# A nanobody at the helix and strand edge of HypA

The surface covered by this nanobody consisted of a helix and the exposed edge of a neighbouring β-strand on HypA, a hydrogenase maturation factor from Legionella pneumophila. All structures and outcomes described here were computed, and none was tested by experiment.

Target sequence: MHELWLCKRIVEIIKQQATGNKCRKVKKIVLEIGQLVAVDKHALNFSFKVITQGTIAQNAELSIVEIPGEAICNSCQQIVPMKQYYDECLVCGNHSLTLTKGEELKVKSMVVE

Starting nanobody: EVQLVESGGGVVQPGGSLRLSCAASGFSVSTWILYWYRQAAGIERELIASILVSGTEVYVKSVKGRFTISRDNSENTMYLQMNSLRAEDTGLYYCATRPPSQPPSLGNLHWGQGTLVTVSS

Structure prediction before any mutation:
């Protein structure tokens, strides 16, 4: 599910970078994926290879950067880690957390030649 | 009227750092595609970095890991942080932009006037 959406996003970005007959070759793509986002990395790598065949990103390196989950506790206002939904605040034990990091699902950067 | 004004160029020693700014008017930096180009003497302008509407950063291999493109929507300004500068980075640096609705060709770009970066000991 997330793997397909992310690969479609990659293809859109690749199309935006193509310029005429002398298209720049994509060497590396860096993804940011939040800790709370369920992504199968093997399925993602497979889908990426399939979708990029015949494009300027064929054989590009795919790199994944995990963004740790982080939240503000609504009770004590402390910034605390959040590794899964419904975690409690490490400081005060309250369950009302506002997630501020850990739900990323985006293309961070590309390297072209 | 679309205008781009570069600043921050200067003389720096190898291994040094510079931060270039590109102040934009006539459009929002959050809604157009933004570019940095570089031109060394006797060579055509070359793309070195861009930032897409999505915020995706694109770098050529020669600057990846040393240069960082960014934008500040509240200041309507794009930046290029250049670290670990080398003699081959010497040149005239231009910011450029286009709306995403136009094809990515040099003829569709709006250009700044350029700012000179000299890396020498």
């Amino acid at each position: 599910m997330h793997e397909l959406w992310l690969c479609k996003r990659i293809v859109e970005i690749i199309k935006q970078q193509a310029t005429g007959n002398k298209c720049r070759k994509v060497k590396k793509i860096v993804l940011e994926i939040g800790q709370l986002v369920a992504v199968d990395k093997h399925a993602l790598n497979f889908s990426f290879k399939v979708i990029t065949q015949g494009t300027i990103a064929q054989n590009a390196e795919l790199s994944i950067v995990e963004i740790p989950g982080e939240a503000i506790c609504n009770s004590c206002q402390q910034i605390v880690p959040m590794k899964q939904y419904y975690d409690e605040c490490l400081v005060c034990g309250n369950h009302s957390l506002t997630l501020t990091k850990g739900e990323e699902l985006k293309v961070k950067s590309m390297v072209v030649e | 009227e679309v205008q781009l004004v570069e600043s921050g160029g200067g003389v720096v020693q190898p291994g040094g750092s510079l931060r270039l700014s590109c102040a934009a008017s006539g459009f929002s930096v959050s809604t157009w595609i933004l570019y940095w180009y570089r031109q060394a003497a006797g060579i055509e302008r070359e793309l070195i970095a861009s930032i897409l509407v999505s915020g995706t950063e694109v770098y050529v291999k020669s600057v990846k890991g040393r240069f960082t493109i960014s934008r500040d929507n509240s200041e309507n300004t794009m930046y290029l942080q250049m670290n670990s500068l080398r003699a081959e980075d010497t040149g005239l640096y231009y910011c450029a932009t286009r709306p995403p609705s136009q094809p990515p060709s040099l003829g569709n770009l709006h250009w700044g006037q350029g700012t000179l970066v000299t890396v020498s000991s």

Numbering ran sequentially along each chain, without an antibody scheme. At the start, binder Glu57 and Tyr59 in CDR2 and framework Lys61 paired, backbone to backbone, with target Lys108, Met110 and Val112. Binder Leu52, Thr56 and Val58 met target Ile13 and Gln17 on the helix, while Pro104 in CDR3 lay farther along it.

## Trial 1: V58I and R98S

Binder Val58 lay against target Gln17, Met110 and Val112, and binder Arg98 in CDR3 grazed target Gln16. With V58I and R98S, the modelled complex seemed more tightly bound, and this design became the current lead. Ile58 touched Gln17 and Val112, while Ser98 made no lasting contact. Isoleucine may have filled the space between helix and strand better, or removing the bulky arginine may have helped.

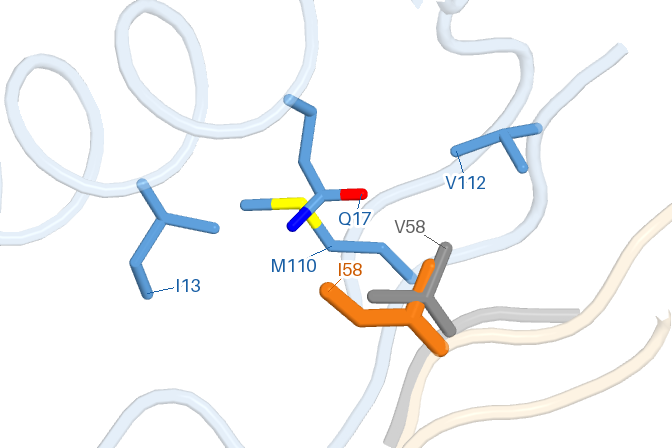
V58I among target Ile13, Gln17, Met110 and Val112, with the old side chain gray, the new one orange and target residues blue. Only one of the repeated predictions is pictured each time, with dashes for its possible hydrogen bonds; the text goes by what most predictions agree on, which may be fewer bonds.

## Trial 2: S101N and Q102S

Ser101 and Gln102, in the binder's CDR3, had no lasting hold on the target. What S101N and Q102S did, essentially, was leave predicted binding as it was, and neither was kept. The new side chains also stayed clear of HypA, probably making these polar exchanges immaterial.

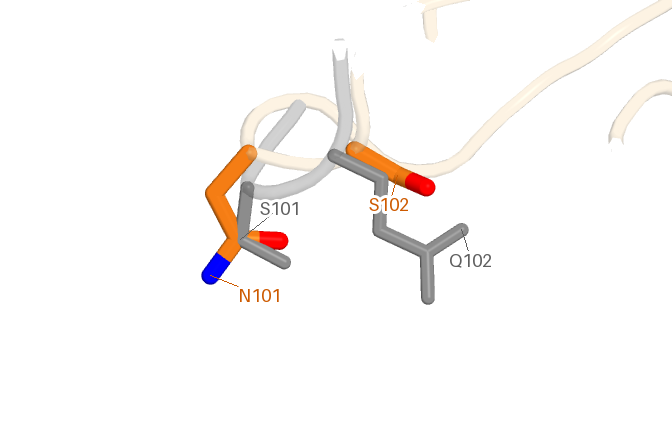
S101N and Q102S, with no target residue near enough to draw.

## Trial 3: P104H

Binder Pro104 now rested on target Gly20. For P104H, predicted binding was steady, and the current lead stood. Histidine touched target Gln16, Thr19 and Gly20 and hydrogen-bonded to the backbone of Gln16 and Gly20. Such bonds may only have repaid the cost of displacing water.

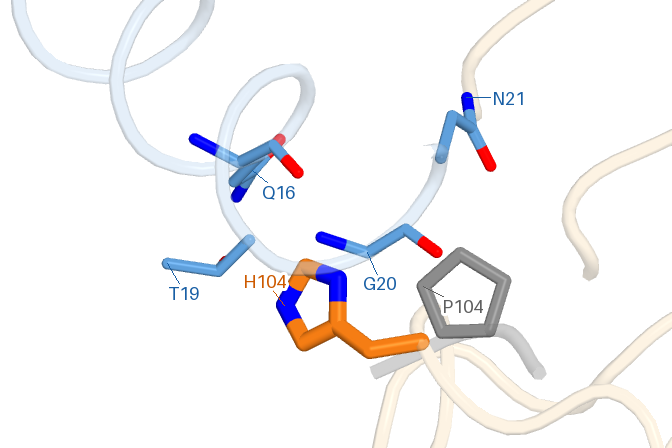
P104H beside target Gln16, Thr19, Gly20 and Asn21.

## Trial 4: S54G and Q102S

Binder Ser54 hydrogen-bonded to target Arg9, whereas binder Gln102 had no regular partner. Together, S54G and Q102S seemed to help predicted binding slightly, and both entered the current lead. Neither new residue held on to the target, so the contacts did not explain the gain.

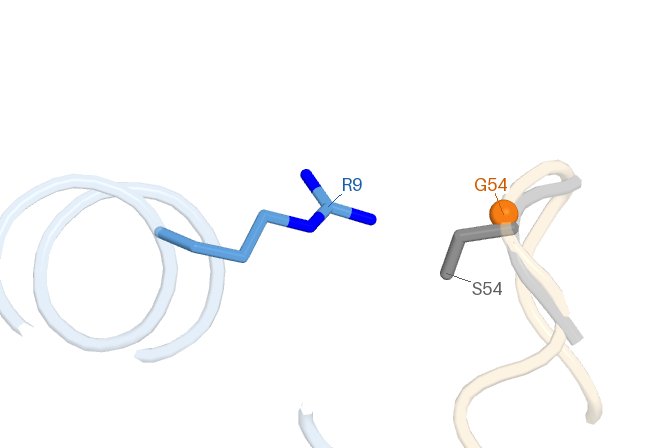
S54G near target Arg9.

## Trial 5: T56L

Binder Thr56 nestled against target Ile13, Val107 and Ser109 and hydrogen-bonded to the Val107 backbone. With T56L, the modelled complex seemed far more loosely bound, and the change was dropped. The nanobody could no longer be placed reliably. Leucine, longer and without a hydroxyl, probably failed to match a small, partly polar niche.

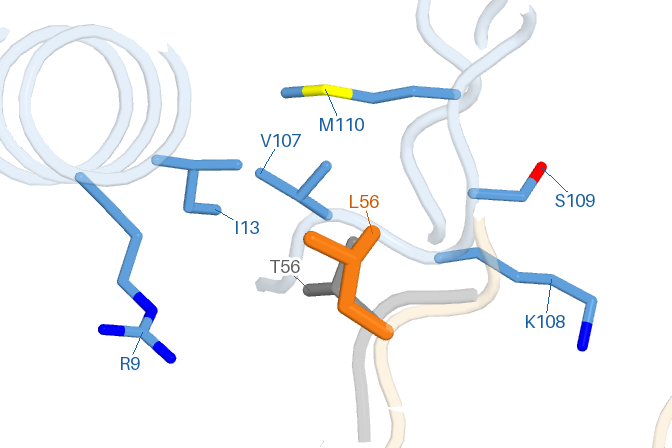
T56L with target Arg9, Ile13 and Val107 through Met110.

## Trial 6: P104H

In the current lead, now carrying Gly54 and Ser102, Pro104 still lay on target Gly20. The effect of P104H was to leave predicted binding about where it was, and proline stayed. Histidine touched target Gln16, Gly20 and Asn21, this time hydrogen-bonding to Gln16 and Asn21. Its shifting partners suggested that no single arrangement was strongly preferred.

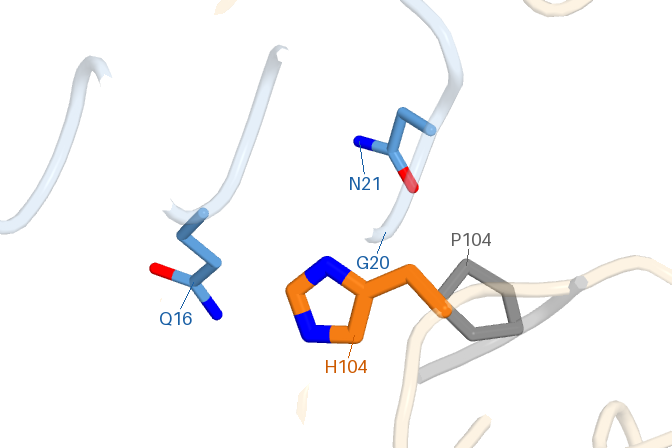
P104H beside target Gln16, Gly20 and Asn21.

## Trial 7: T56F and P104L

Binder Thr56 bridged target Ile13 and the strand at Val107, while binder Pro104 met target Gly20. For T56F with P104L, predicted binding was far lower, and both were discarded. No dependable arrangement of the complex emerged. An oversized ring at position 56 was the likelier cause, given T56L, although a contribution from Leu104 could not be excluded.

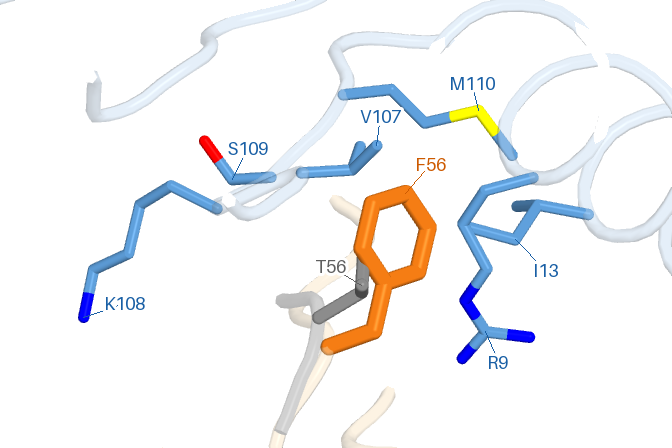
T56F with target Arg9, Ile13 and Val107 through Met110.

## Trial 8: W32Y and G54S

Neither Trp32 in the binder's CDR1 nor Gly54 in its CDR2 touched the target consistently. W32Y and G54S seemed not to matter for predicted binding and were not retained. Tyr32 stayed out of the interface and Ser54 only brushed target Arg9, presumably too peripheral to contribute.

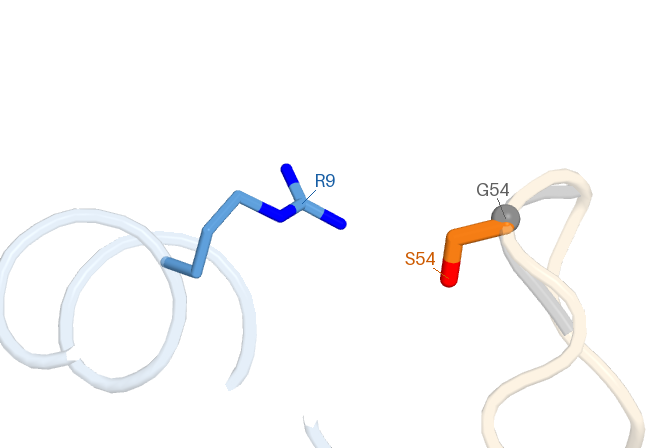
G54S near target Arg9.

## Trial 9: Y59F and P104D

Binder Tyr59 paired through its backbone with target Met110 and Val112, and binder Pro104 sat on target Gly20. With Y59F and P104D, the modelled complex seemed just as tightly bound, leaving the current lead in place. Phe59 preserved the pairing, which suggested that the tyrosine hydroxyl was dispensable. Asp104 stayed on Gly20 and added a hydrogen bond to target Asn21, without evident benefit.

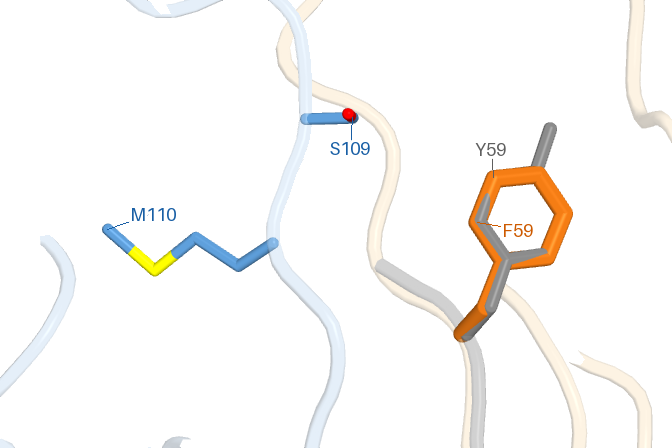
Y59F beside target Ser109 and Met110.

## Trial 10: L52W and I58F

Binder Leu52 leaned on target Ile13, and in the current lead Ile58 touched target Gln17, Met110 and Val112. What L52W and I58F did was reduce predicted binding sharply, and neither was kept. Phe58 retained those neighbours, but Trp52 met target Gln17 and Asn21 instead of Ile13, and binder Thr56 lost its snug contact with target Ile13 and Val107. One or both rings may have wedged CDR2 out of position.

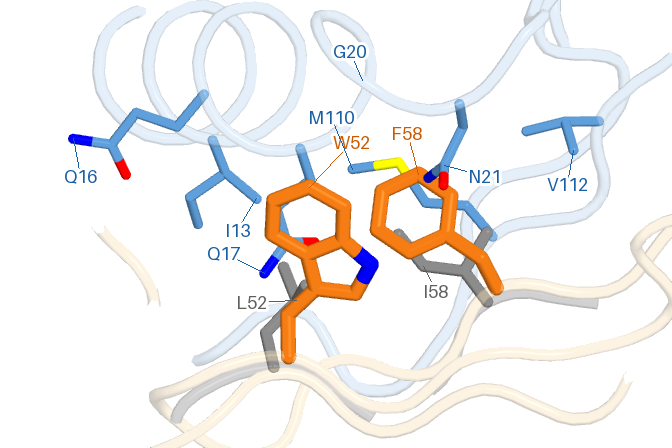
L52W and I58F among target Ile13, Gln17, Asn21, Met110 and Val112.

## Trial 11: G54S

Binder Gly54 had no persistent target partner. For G54S alone, predicted binding was steady, and glycine remained. Serine did not recover its hydrogen bond to target Arg9. The position appeared to accept either residue, so the slight gain in trial 4 could not be assigned to glycine alone.

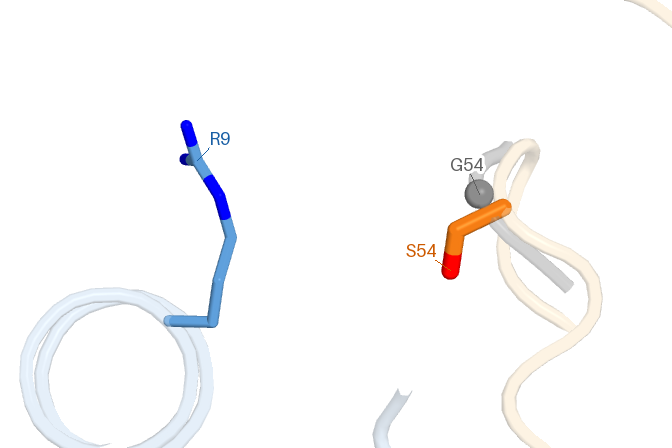
G54S with target Arg9.

## Trial 12: T56S

Binder Thr56 offered its hydroxyl to the backbone of target Val107 while fitting against target Ile13, Val107 and Ser109. T56S seemed to hurt predicted binding severely and was rejected. The binder's placement became too uncertain for its contacts to be interpreted. Since serine kept the hydroxyl and lacked only the methyl group, the site probably depended on threonine's compact, branched shape, which also suits a β-strand.

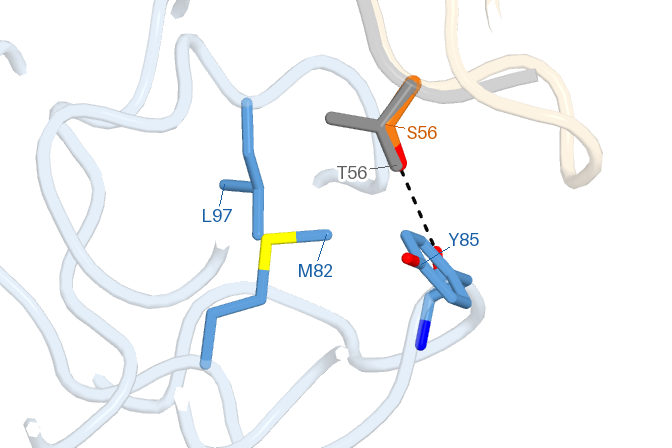
T56S, with the old binder laid onto the new pose, near target Met82, Tyr85 and Leu97.

## Trial 13: Y35L and P103N

Binder Tyr35 in CDR1 and Pro103 in CDR3 made glancing contact with target Asn21 and Gly20, respectively. With Y35L and P103N, the modelled complex seemed about as tightly bound, and the current lead stood. Leu35 had no stable partner, while Asn103 and binder Ser105 hydrogen-bonded to target Thr19 and Gly20. These gains may have been offset as binder Ile58 left target Gln17 and binder Pro104 left Gly20.

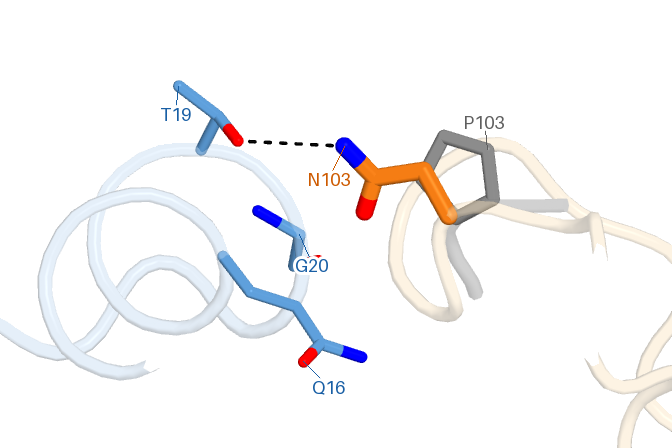
P103N beside target Gln16, Thr19 and Gly20.

## Trial 14: E57M

Binder Glu57 formed a salt bridge with target Lys108 and backbone hydrogen bonds with target Lys108 and Met110. In effect, E57M left predicted binding as it was, and it was not adopted. Methionine kept the backbone bonds and lay along target Lys108 and Ser109. Either the salt bridge was worth little, or the new side-chain contact compensated for it.

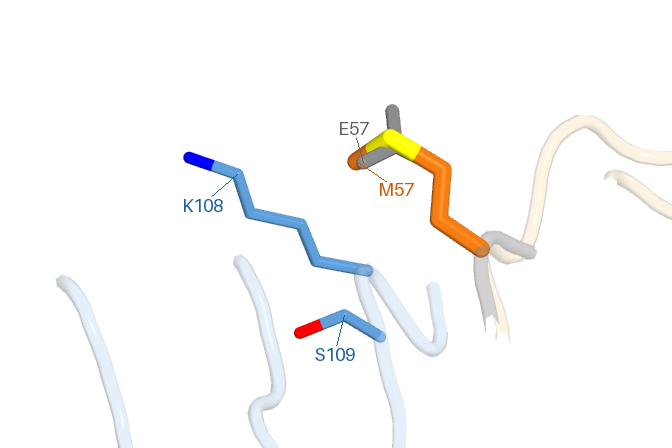
E57M beside target Lys108 and Ser109.

## Trial 15: I58T

Binder Ile58 sat between target Gln17 on the helix and Met110 and Val112 on the strand. For I58T, predicted binding was much lower, so isoleucine stayed. Threonine hydrogen-bonded to Gln17 and still touched Met110 and Val112, but binder Thr56 no longer pressed against target Val107. The hydrogen bond apparently could not make up for a smaller, more polar side chain in a largely hydrophobic site.

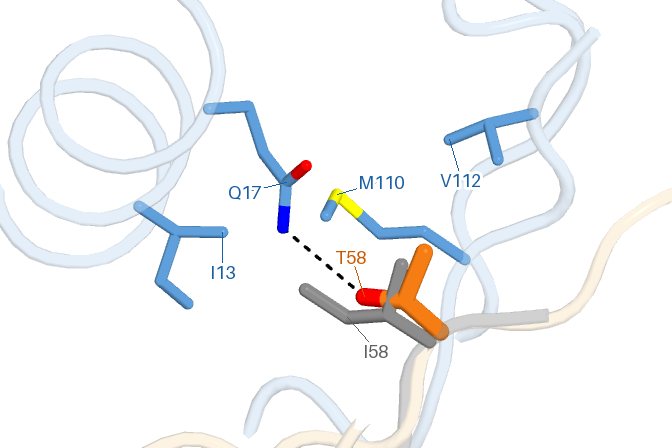
I58T among target Ile13, Gln17, Met110 and Val112.

## Trial 16: S28T and S98R

Binder Ser28 in CDR1 and Ser98 in CDR3 both lacked sustained target contact. S28T with S98R seemed to hurt predicted binding, and both were dropped. Thr28 remained unengaged, while Arg98 hydrogen-bonded to the backbone of target Gln16. Binder Glu57 lost its salt bridge to target Lys108, and binder Thr56 its close fit against target Val107. Arginine may have tilted the nanobody, consistent with trial 1, although it was never changed alone.

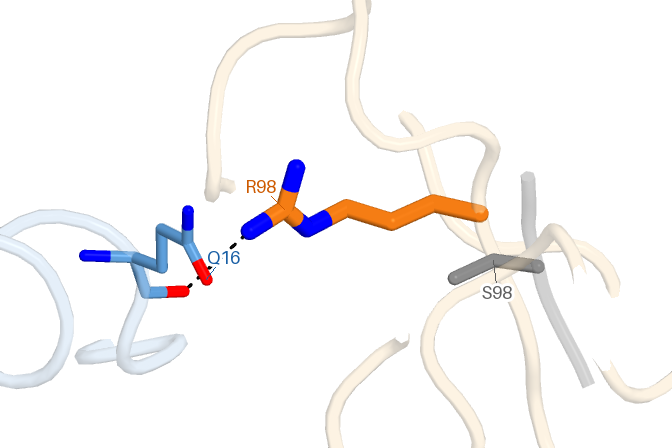
S98R near target Gln16.

## Trial 17: Y59L and P104Q

Binder Tyr59 joined the target strand at Met110 and Val112, and binder Pro104 covered target Gly20. With Y59L and P104Q, the modelled complex seemed slightly more loosely bound, and the current lead was retained. Leu59 kept the backbone pairing, but Gln104 only skimmed target Thr19, and binder Thr56 eased away from target Val107. Either change could have caused the small loss.

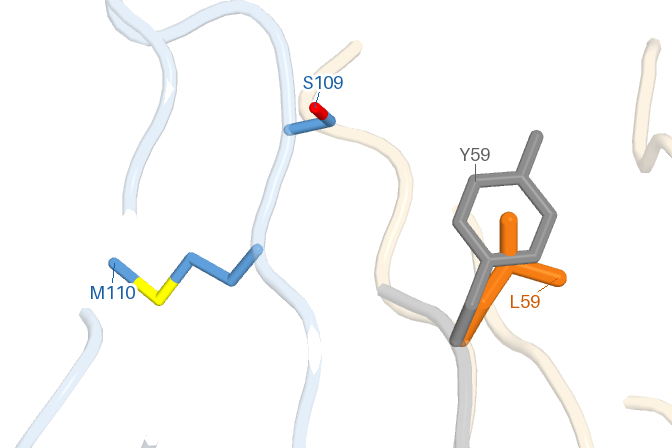
Y59L beside target Ser109 and Met110.

## Trial 18: P104Y

Binder Pro104 met the target helix at Gly20. What P104Y did was boost predicted binding, and the change joined the current lead. Tyrosine spread across target Gln16, Gln17, Gly20 and Asn21 and hydrogen-bonded to Gln17, although binder Leu47 lost contact with Asn21. Glycine, having no side chain, probably left room for a broad ring to lie against the helix. Histidine, aspartate and glutamine had not engaged Gln17, which may explain why they brought no similar gain.

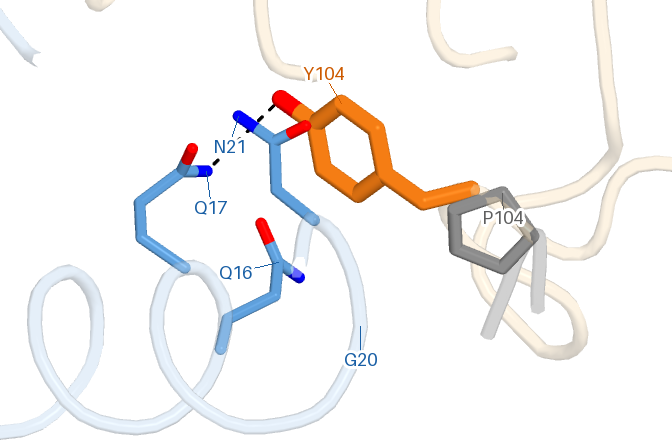
P104Y with target Gln16, Gln17, Gly20 and Asn21.

## The design carrying S54G, V58I, R98S, Q102S and P104Y

The design from trial 18 was the best overall. It was predicted to bind far better than the starting nanobody, and its interface was modelled with confidence.

Final nanobody: EVQLVESGGGVVQPGGSLRLSCAASGFSVSTWILYWYRQAAGIERELIASILVGGTEIYVKSVKGRFTISRDNSENTMYLQMNSLRAEDTGLYYCATSPPSSPYSLGNLHWGQGTLVTVSS

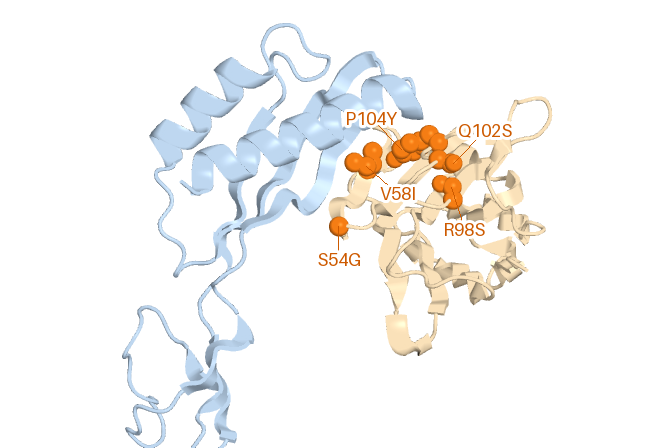
The whole final complex, with the target pale blue, the binder pale orange and side chains that differ from the start as orange spheres.

## What HypA asked of a binder

The predictions favored backbone pairing of binder positions 57, 59 and 61 with target Lys108, Met110 and Val112. Side chains along this edge had some freedom, with methionine tolerated at 57 and phenylalanine at 59. In the final design, binder Lys61 also formed a salt bridge with target Glu113, despite the like charge of target Lys27 nearby, and binder Lys64 rested on target Val111.

Between helix and strand, the preferences were strict: threonine at binder position 56 and a branched aliphatic residue at 58, with Leu52 retained against target Ile13. Over target Gly20, the predictions favored tyrosine at binder position 104, whose ring covered the helix and whose hydroxyl could hydrogen-bond.

They disfavored enlarging or trimming binder Thr56, making position 58 polar, placing aromatic rings at 52 and 58 together and, less certainly, arginine at 98. Extra hydrogen bonds at the rim did little by themselves; close fit around the paired strands appeared to matter more.